Scientist: The target is the acyl carrier protein from Rhodobacterales.

Target sequence: MWRAFDLTNGTINRASVVEFLEAELGVDLSDVANGDPLFSTGIVDSFALVTLMMYLEQQGGFRINPGDVTLDNFDTIDRIVAFCNRALV

Starting binder: NAEKREMTEEELMEFLKEVLEEVRKNGGMSEEEFREILEEKAREYAKNHPEIDPFEIFAAAYFLFTVVFEEDEPESEEELLERARALAREFFQ

A model of the two together, with the target as the first chain:
């Protein structure tokens, strides 16, 4: 079902990631810098990981390989955006 | 945050079997319903395995979600498990 949704791609950047985390996941990022750890500090609960991955795939129109779902790639806003930029190439 | 470790392939397969058992009980499941069960089971697994980094368990949940909804549904439970094992090897490389 959601795989067919790829045709409605949007933009992934720092602003859109922050907006998603705040609006959909209820995370308060007002004092969080783009390089601050998210999951390893508990600012974002790991239970949100599936929802975040689905959002990024839907919005960006690409697939995220399960083996790439690591803290090295996803533990900061900057890392998330960098990962998505590489995936769009 | 105490000592946390990565999830093993055996633990991934155990988690997958727990999820599949729950799915069988509910039959005819929508994508949203499956996601809810997957998240519920991931939380339960994390509670029962405090030594495993919860990020690892929810990454495994995402992995299983992709196996079920990647393209066409697998023809059988055996094919689903085979896909899951192949992806697990990539996950644990």
């Amino acid at each position: 079902m959601w795989r067919a949704f790829d045709l409605t791609n949007g933009t992934i950047n720092r602003a859109s990631v922050v907006e998603f985390l705040e609006a959909e996941l209820g995370v308060d990022l007002s004092d969080v810098a783009n390089g601050d750890p998210l999951f390893s500090t508990g600012i974002v609960d790991s239970f949100a990981l599936v929802t975040l991955m689905m959002y990024l795939e839907q919005q960006g129109g690409f697939r995220i390989n399960p083996g790439d779902v690591t803290l090295d790639n996803f533990d900061t806003i900057d890392r998330i955006v960098a990962f998505c930029n590489r995936a769009l190439v | 945050n105490a000592e946390k470790r990565e999830m093993t392939e055996e633990e991934l397969m155990e988690f997958l079997k727990e999820v599949l058992e729950e799915v069988r009980k509910n039959g005819g499941m929508s994508e949203e319903e499956f996601r809810e069960i997957l998240e519920e089971k991931a939380r339960e697994y994390a509670k029962n395995h405090p030594e495993i980094d919860p990020f690892e368990i929810f990454a495994a949940a995402y992995f299983l979600f992709t196996v079920v909804f990647e393209e066409d549904e697998p023809e059988s439970e055996e094919e689903l498990l085979e896909r899951a094992r192949a992806l697990a090897r990539e996950f644990f490389q």

Colleague: Every structure and binding outcome here is predicted from models of the complex, not measured.

Scientist: The first candidate is E39K+Y62H. The binder's Glu39 hydrogen-bonds to the target's Thr51. Its Tyr62 lies against the target's Met53, Glu57, Ile64 and Val69, with hydrogen bonds to Glu57 and the Ile64 backbone. What happens?

Colleague: Computed binding goes down, and the binder can no longer be placed reliably. Histidine may cover that largely hydrophobic patch poorly, or the charge reversal may disturb the Thr51 contact. The starting design remains the incumbent.

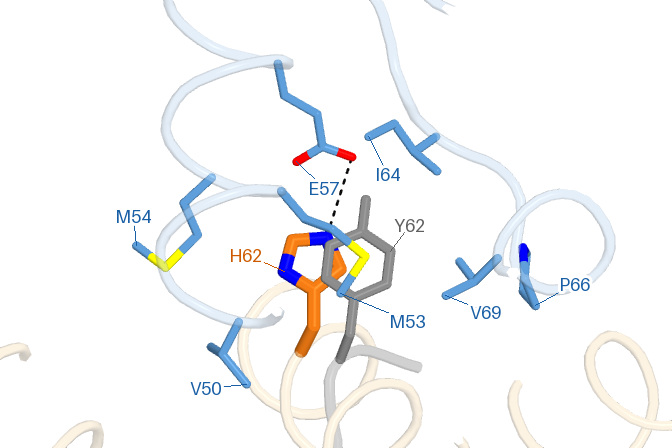
Y62H near the target's Met53, Glu57, Ile64 and Val69, with the old side chain gray, the new one orange and target residues blue. Here and below, any dashes link polar atoms that lie close in one sampled model; the text follows the consensus of the predictions, so the two can differ.

Scientist: What about E32N? The binder's Glu32 has no lasting contact with the target.

Colleague: Predicted binding is about unchanged, so the incumbent stays. Asn32 makes no steady contact either, which probably explains the indifference. Elsewhere, the binder's Glu70 stops packing against the target's Arg63, at no evident cost.

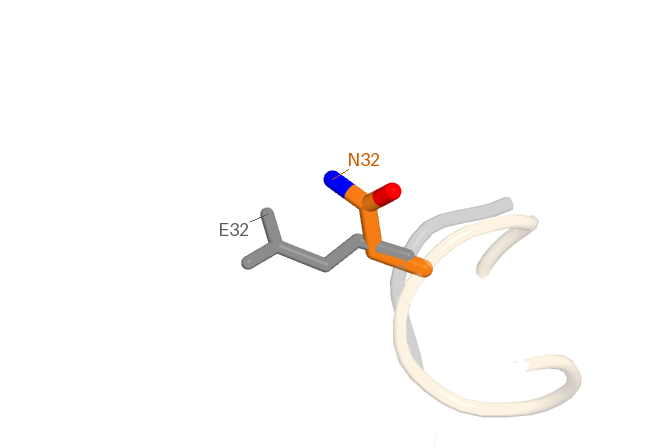
E32N, with no target residue near enough to draw.

Scientist: Next is F58M, in the binder's third helix, where Phe58 rests on the target's Ser46, Phe47 and Leu49.

Colleague: That is a predicted gain, and it becomes the incumbent. Met58 keeps those partners and adds Val50. The binder's Ala42 and Ala46 now reach Phe47, and its Arg43 forms a salt bridge with the target's Asp45, although Tyr62 loses its packing against the target's Glu57. A flexible hydrophobic chain may fit here better than a rigid ring, letting the second helix settle closer.

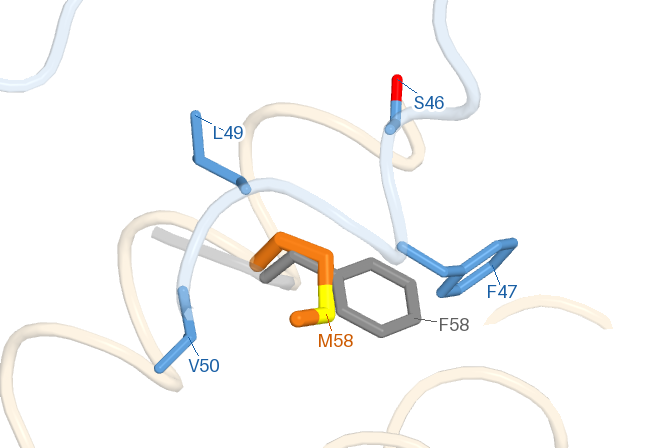
F58M beside the target's Ser46, Phe47, Leu49 and Val50.

Scientist: And N1T+F55L? The binder's Asn1 has no regular partner, while its Phe55 touches the target's Phe39, Leu49, Val69, Thr70 and Leu71.

Colleague: It ranks far worse, with no dependable bound arrangement, and is dropped. I suspect position 55, since leucine is hydrophobic but may be too small to span that pocket. The terminal mutation is not separately ruled out, though.

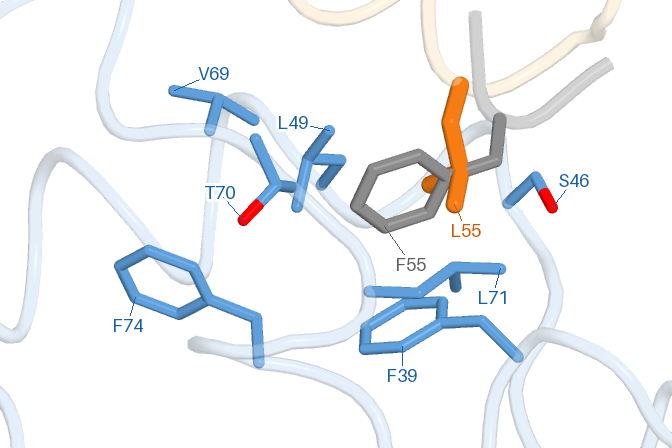
F55L among the target's Phe39, Leu49, Val69, Thr70 and Leu71.

Scientist: How does F65L+F69M fare? The binder's Phe65 sits against the target's Val50 and Met54, and its Phe69 makes no consistent contact.

Colleague: Computed binding holds roughly level, and the incumbent stands. Leu65 keeps Met54 but loses Val50, and Met69 has no steady partner. The binder's Arg35 also loses its contacts with the target's Thr51 and Met54. This part of the interface seems to tolerate a smaller hydrophobic residue.

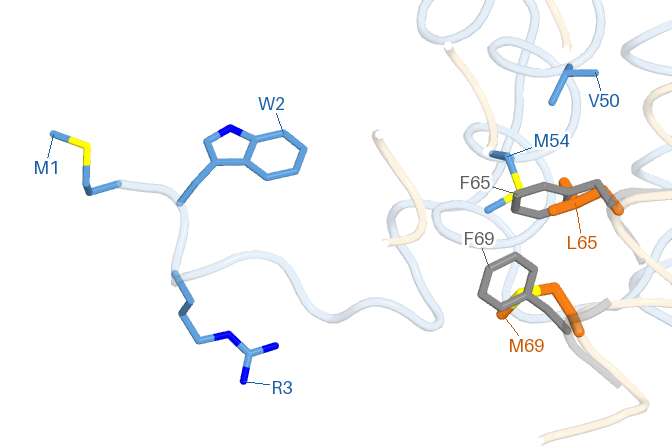
F65L+F69M, with target residues including Trp2, Val50 and Met54.

Scientist: Take D53M+F91Y. Asp53, in a binder loop, only grazes the target's Leu71. Phe91, in the fourth helix, lies on the target's Pro66 and Gly67.

Colleague: There is no clear predicted change, so neither is kept. Met53 of the binder now packs against Leu71, while Tyr91 holds Pro66 but loses Gly67. The effects may cancel, or both sites may matter little.

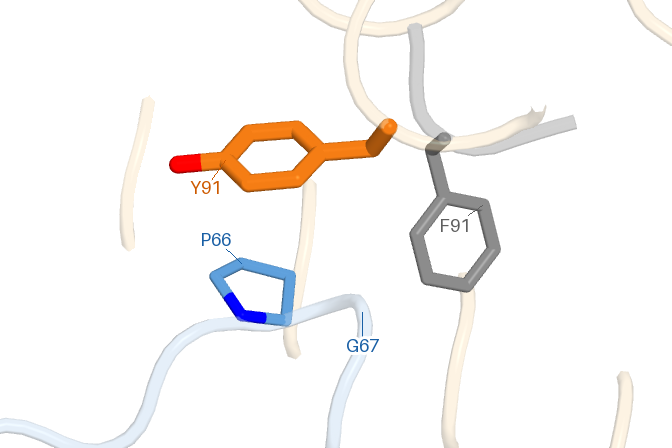
F91Y next to the target's Pro66 and Gly67.

Scientist: Then M58Q+F91W? The binder's Met58 contacts the target's Ser46, Phe47, Leu49 and Val50, and Phe91 still meets Pro66 and Gly67.

Colleague: The predicted loss is large, and the models give no trustworthy complex. Glutamine is close to methionine in size, but its amide is costly to bury among hydrophobic groups. Tryptophan's bulk could also contribute. The incumbent is unchanged.

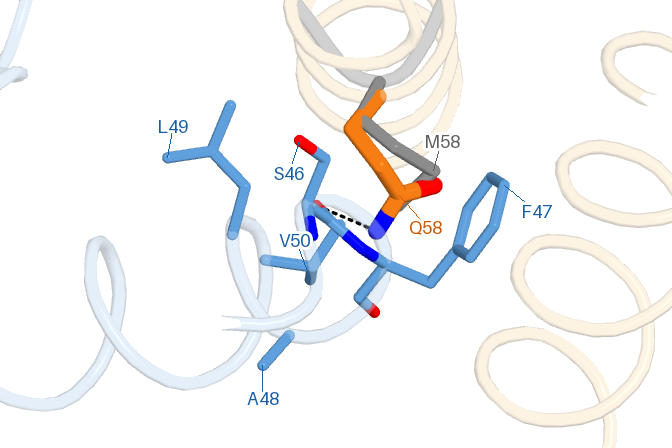
M58Q by the target's Ser46, Phe47, Leu49 and Val50.

Scientist: What about P54V+M58Q? The binder's Pro54 leans on the target's Phe47, and Met58 covers that same stretch from Ser46 to Val50.

Colleague: Computed binding falls sharply, the docking is uncertain, and the pair is discarded. Both candidates with Gln58 fare badly, which suggests that position needs a nonpolar side chain. Still, neither isolates it, and replacing proline could alter the start of the third helix.

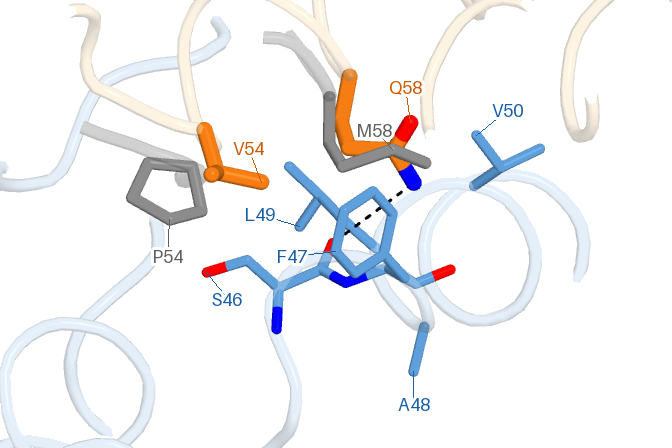
P54V+M58Q near the target's Ser46, Phe47, Leu49 and Val50.

Scientist: Now Y62F+F91M. The binder's Tyr62 touches the target's Met53, Ile64, Pro66 and Val69, and hydrogen-bonds to Glu57 and the Ile64 backbone. Phe91 sits on the target's Pro66 and Gly67.

Colleague: The pair is predicted to strengthen binding, and both mutations enter the incumbent. Phe62 gives up the hydrogen bonds, retains the packing partners and also packs against Glu57. Met91 has no persistent contact. The ring appears more important than the hydroxyl, whose bonds may not repay the cost of shedding water, but the credit cannot be divided between the mutations.

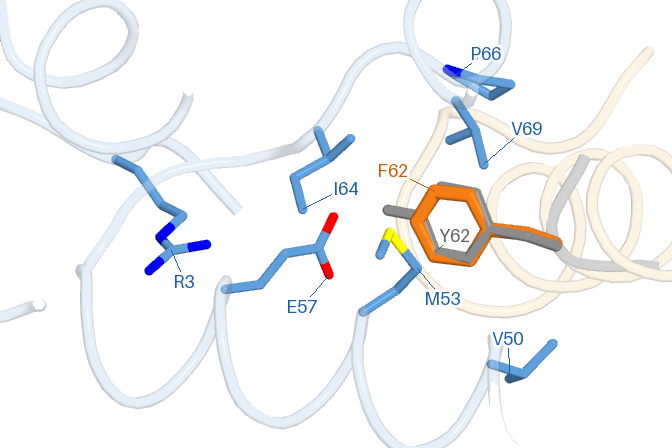
Y62F amid the target's Met53, Glu57, Ile64, Pro66 and Val69.

Scientist: What does E32N do on this incumbent? The binder's Glu32 still lacks a stable partner on the target.

Colleague: It ranks about the same and is left out. Asn32 just brushes the target's Met54, probably too lightly to matter.

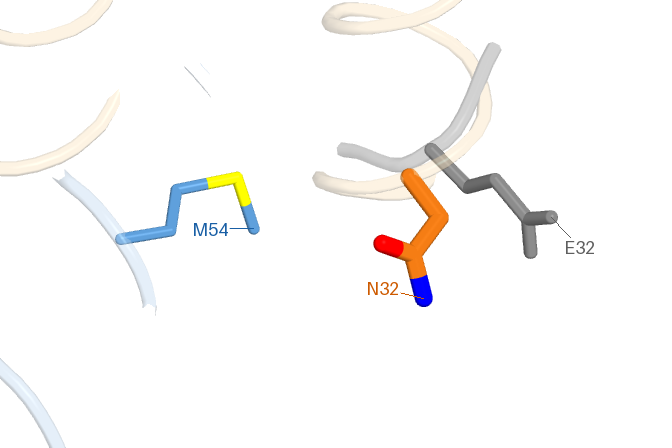
E32N and the target's Met54.

Scientist: Consider R43I+A59F. The binder's Arg43 pairs with the target's Asp45 and lies along Phe47, while its Ala59 touches the target's Val69.

Colleague: That is predicted to weaken binding greatly, leaving no well-defined complex, so the incumbent stays. Isoleucine cannot form the salt bridge, and phenylalanine may crowd a space where a methyl group already reaches the target. Either could be responsible.

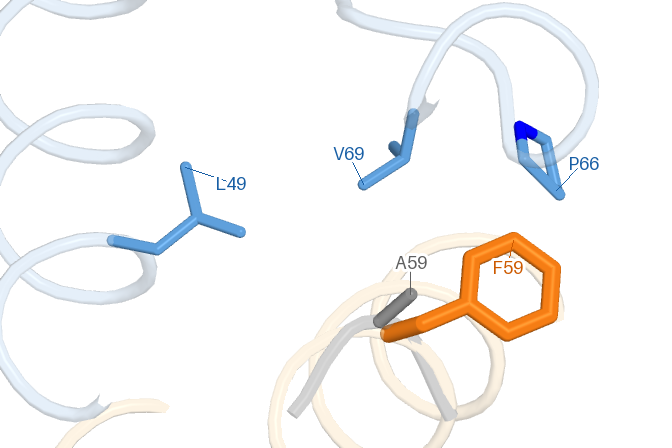
A59F facing the target's Leu49, Pro66 and Val69.

Scientist: And F62L+E70L? The binder's Phe62 spans the target's Met53, Glu57, Ile64, Pro66 and Val69. Its Glu70 packs and forms a salt bridge with the target's Arg63, but also sits near the like-charged Glu57.

Colleague: Computed binding goes down a long way, and neither is adopted. Leu62 retains only Met53, and Leu70 loses Arg63 and merely skims Glu57. The binder's Glu39 regains a hydrogen bond to the target's Thr51. That and the relief of charge repulsion apparently cannot offset losing both the ring's coverage and the salt bridge.

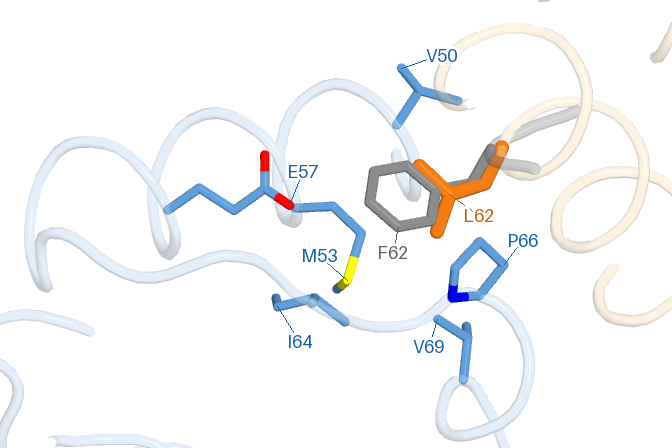
F62L with the target's Met53, Glu57, Ile64, Pro66 and Val69.

Scientist: How about L64V+L87A? The binder's Leu64 makes no sustained target contact, and its Leu87 rests against the target's Pro66.

Colleague: It ranks better and takes over as incumbent. Neither Val64 nor Ala87 holds a target contact, but the binder's Met91 now packs against Pro66 and Gly67. Smaller side chains may let the fourth helix shift and bring Met91 in, though neither mutation is tested alone.

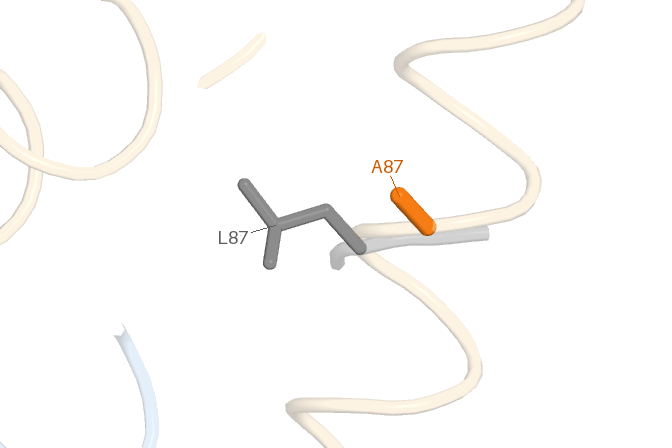
L87A, with the old binder overlaid on the new pose and no target residue close enough to show.

Scientist: Next, F55R+E70A. The binder's Phe55 fills the pocket of the target's Phe39, Leu49, Val69, Thr70 and Leu71, and its Glu70 pairs with the target's Arg63.

Colleague: A large predicted loss follows, with no credible placement of the binder, and the incumbent holds. Arginine would put a charge into a mostly hydrophobic pocket, while alanine removes a salt bridge. Together with the leucine result, this suggests a preference for phenylalanine at 55, although each replacement comes with a second mutation.

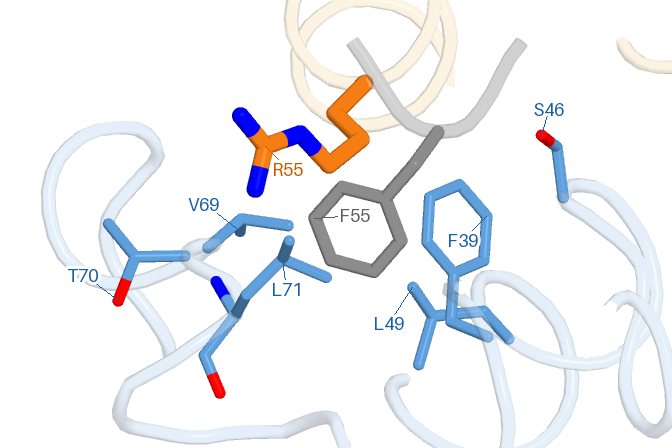
F55R near the target's Phe39, Leu49, Val69, Thr70 and Leu71.

Scientist: What of R43K+D53E? The binder's Arg43 contacts the target's Asp45 and Phe47, and its Asp53 lightly touches the target's Leu71.

Colleague: Computed binding hardly moves, so the incumbent remains. Lys43 keeps Phe47 without the salt bridge, Glu53 has no steady contact, and the binder's Met91 loses the target's Gly67. The Asp45 bridge thus looks dispensable, which shifts suspicion for R43I+A59F toward Phe59, though isoleucine also lacks lysine's length and charge.

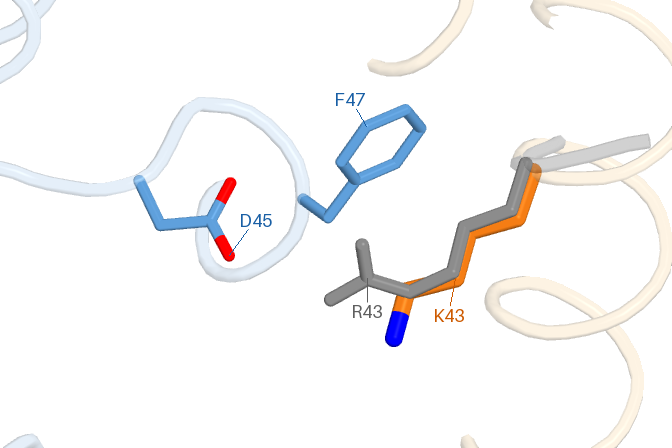
R43K beside the target's Asp45 and Phe47.

Scientist: And A42G+P74K? The binder's Ala42 sits against the target's Phe47, and Pro74, in a binder loop, has no regular target partner.

Colleague: Computed binding goes up, and both are carried forward. Gly42 only grazes Phe47, Lys74 has no steady contact, and the binder's Met58 loses the target's Val50. The contacts do not explain this gain.

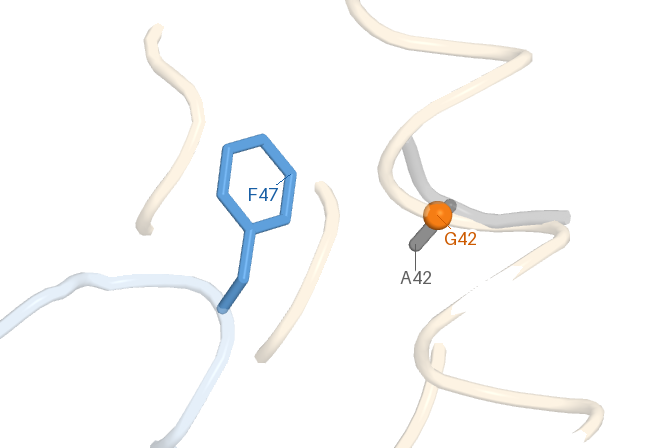
A42G next to the target's Phe47.

Scientist: Which design is best overall?

Colleague: That one, combining A42G+F58M+Y62F+L64V+P74K+L87A+F91M. It ranks far better than the start, and its modelled interface is confident.

Final binder: NAEKREMTEEELMEFLKEVLEEVRKNGGMSEEEFREILEEKGREYAKNHPEIDPFEIMAAAFFVFTVVFEEDEKESEEELLERARAAAREMFQ

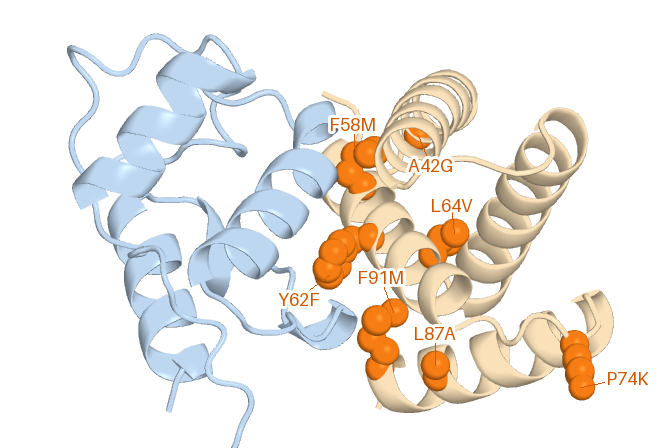
The final complex, with the target pale blue, the binder pale orange and side chains that differ from the start as orange spheres.

Scientist: So what does this target want from a binder?

Colleague: The predictions favor a hydrophobic face on the binder's third helix. Phe55 occupies the target pocket around Phe39, Leu49 and Leu71, and Phe62 covers Met53, Ile64, Pro66 and Val69. Between them, flexible Met58 meets the target's Ser46, Phe47 and Leu49, and small Ala59 meets Val69. Only the methionine's benefit is shown by a single mutation.

Around that core, the binder's second helix flanks the target's Phe47, with arginine or lysine acceptable at 43. Binder position 65 takes phenylalanine or leucine against the target's Met54, Glu70 pairs with the target's Arg63, and Met91 reaches Pro66 and Gly67, apparently given room by smaller neighbours.

With the caution that these all come from paired mutations, the predictions argue against polar or charged residues at 55, 58 and 62, leucine in place of the rings at 55 and 62, bulk at 59, and loss of the acid at 70.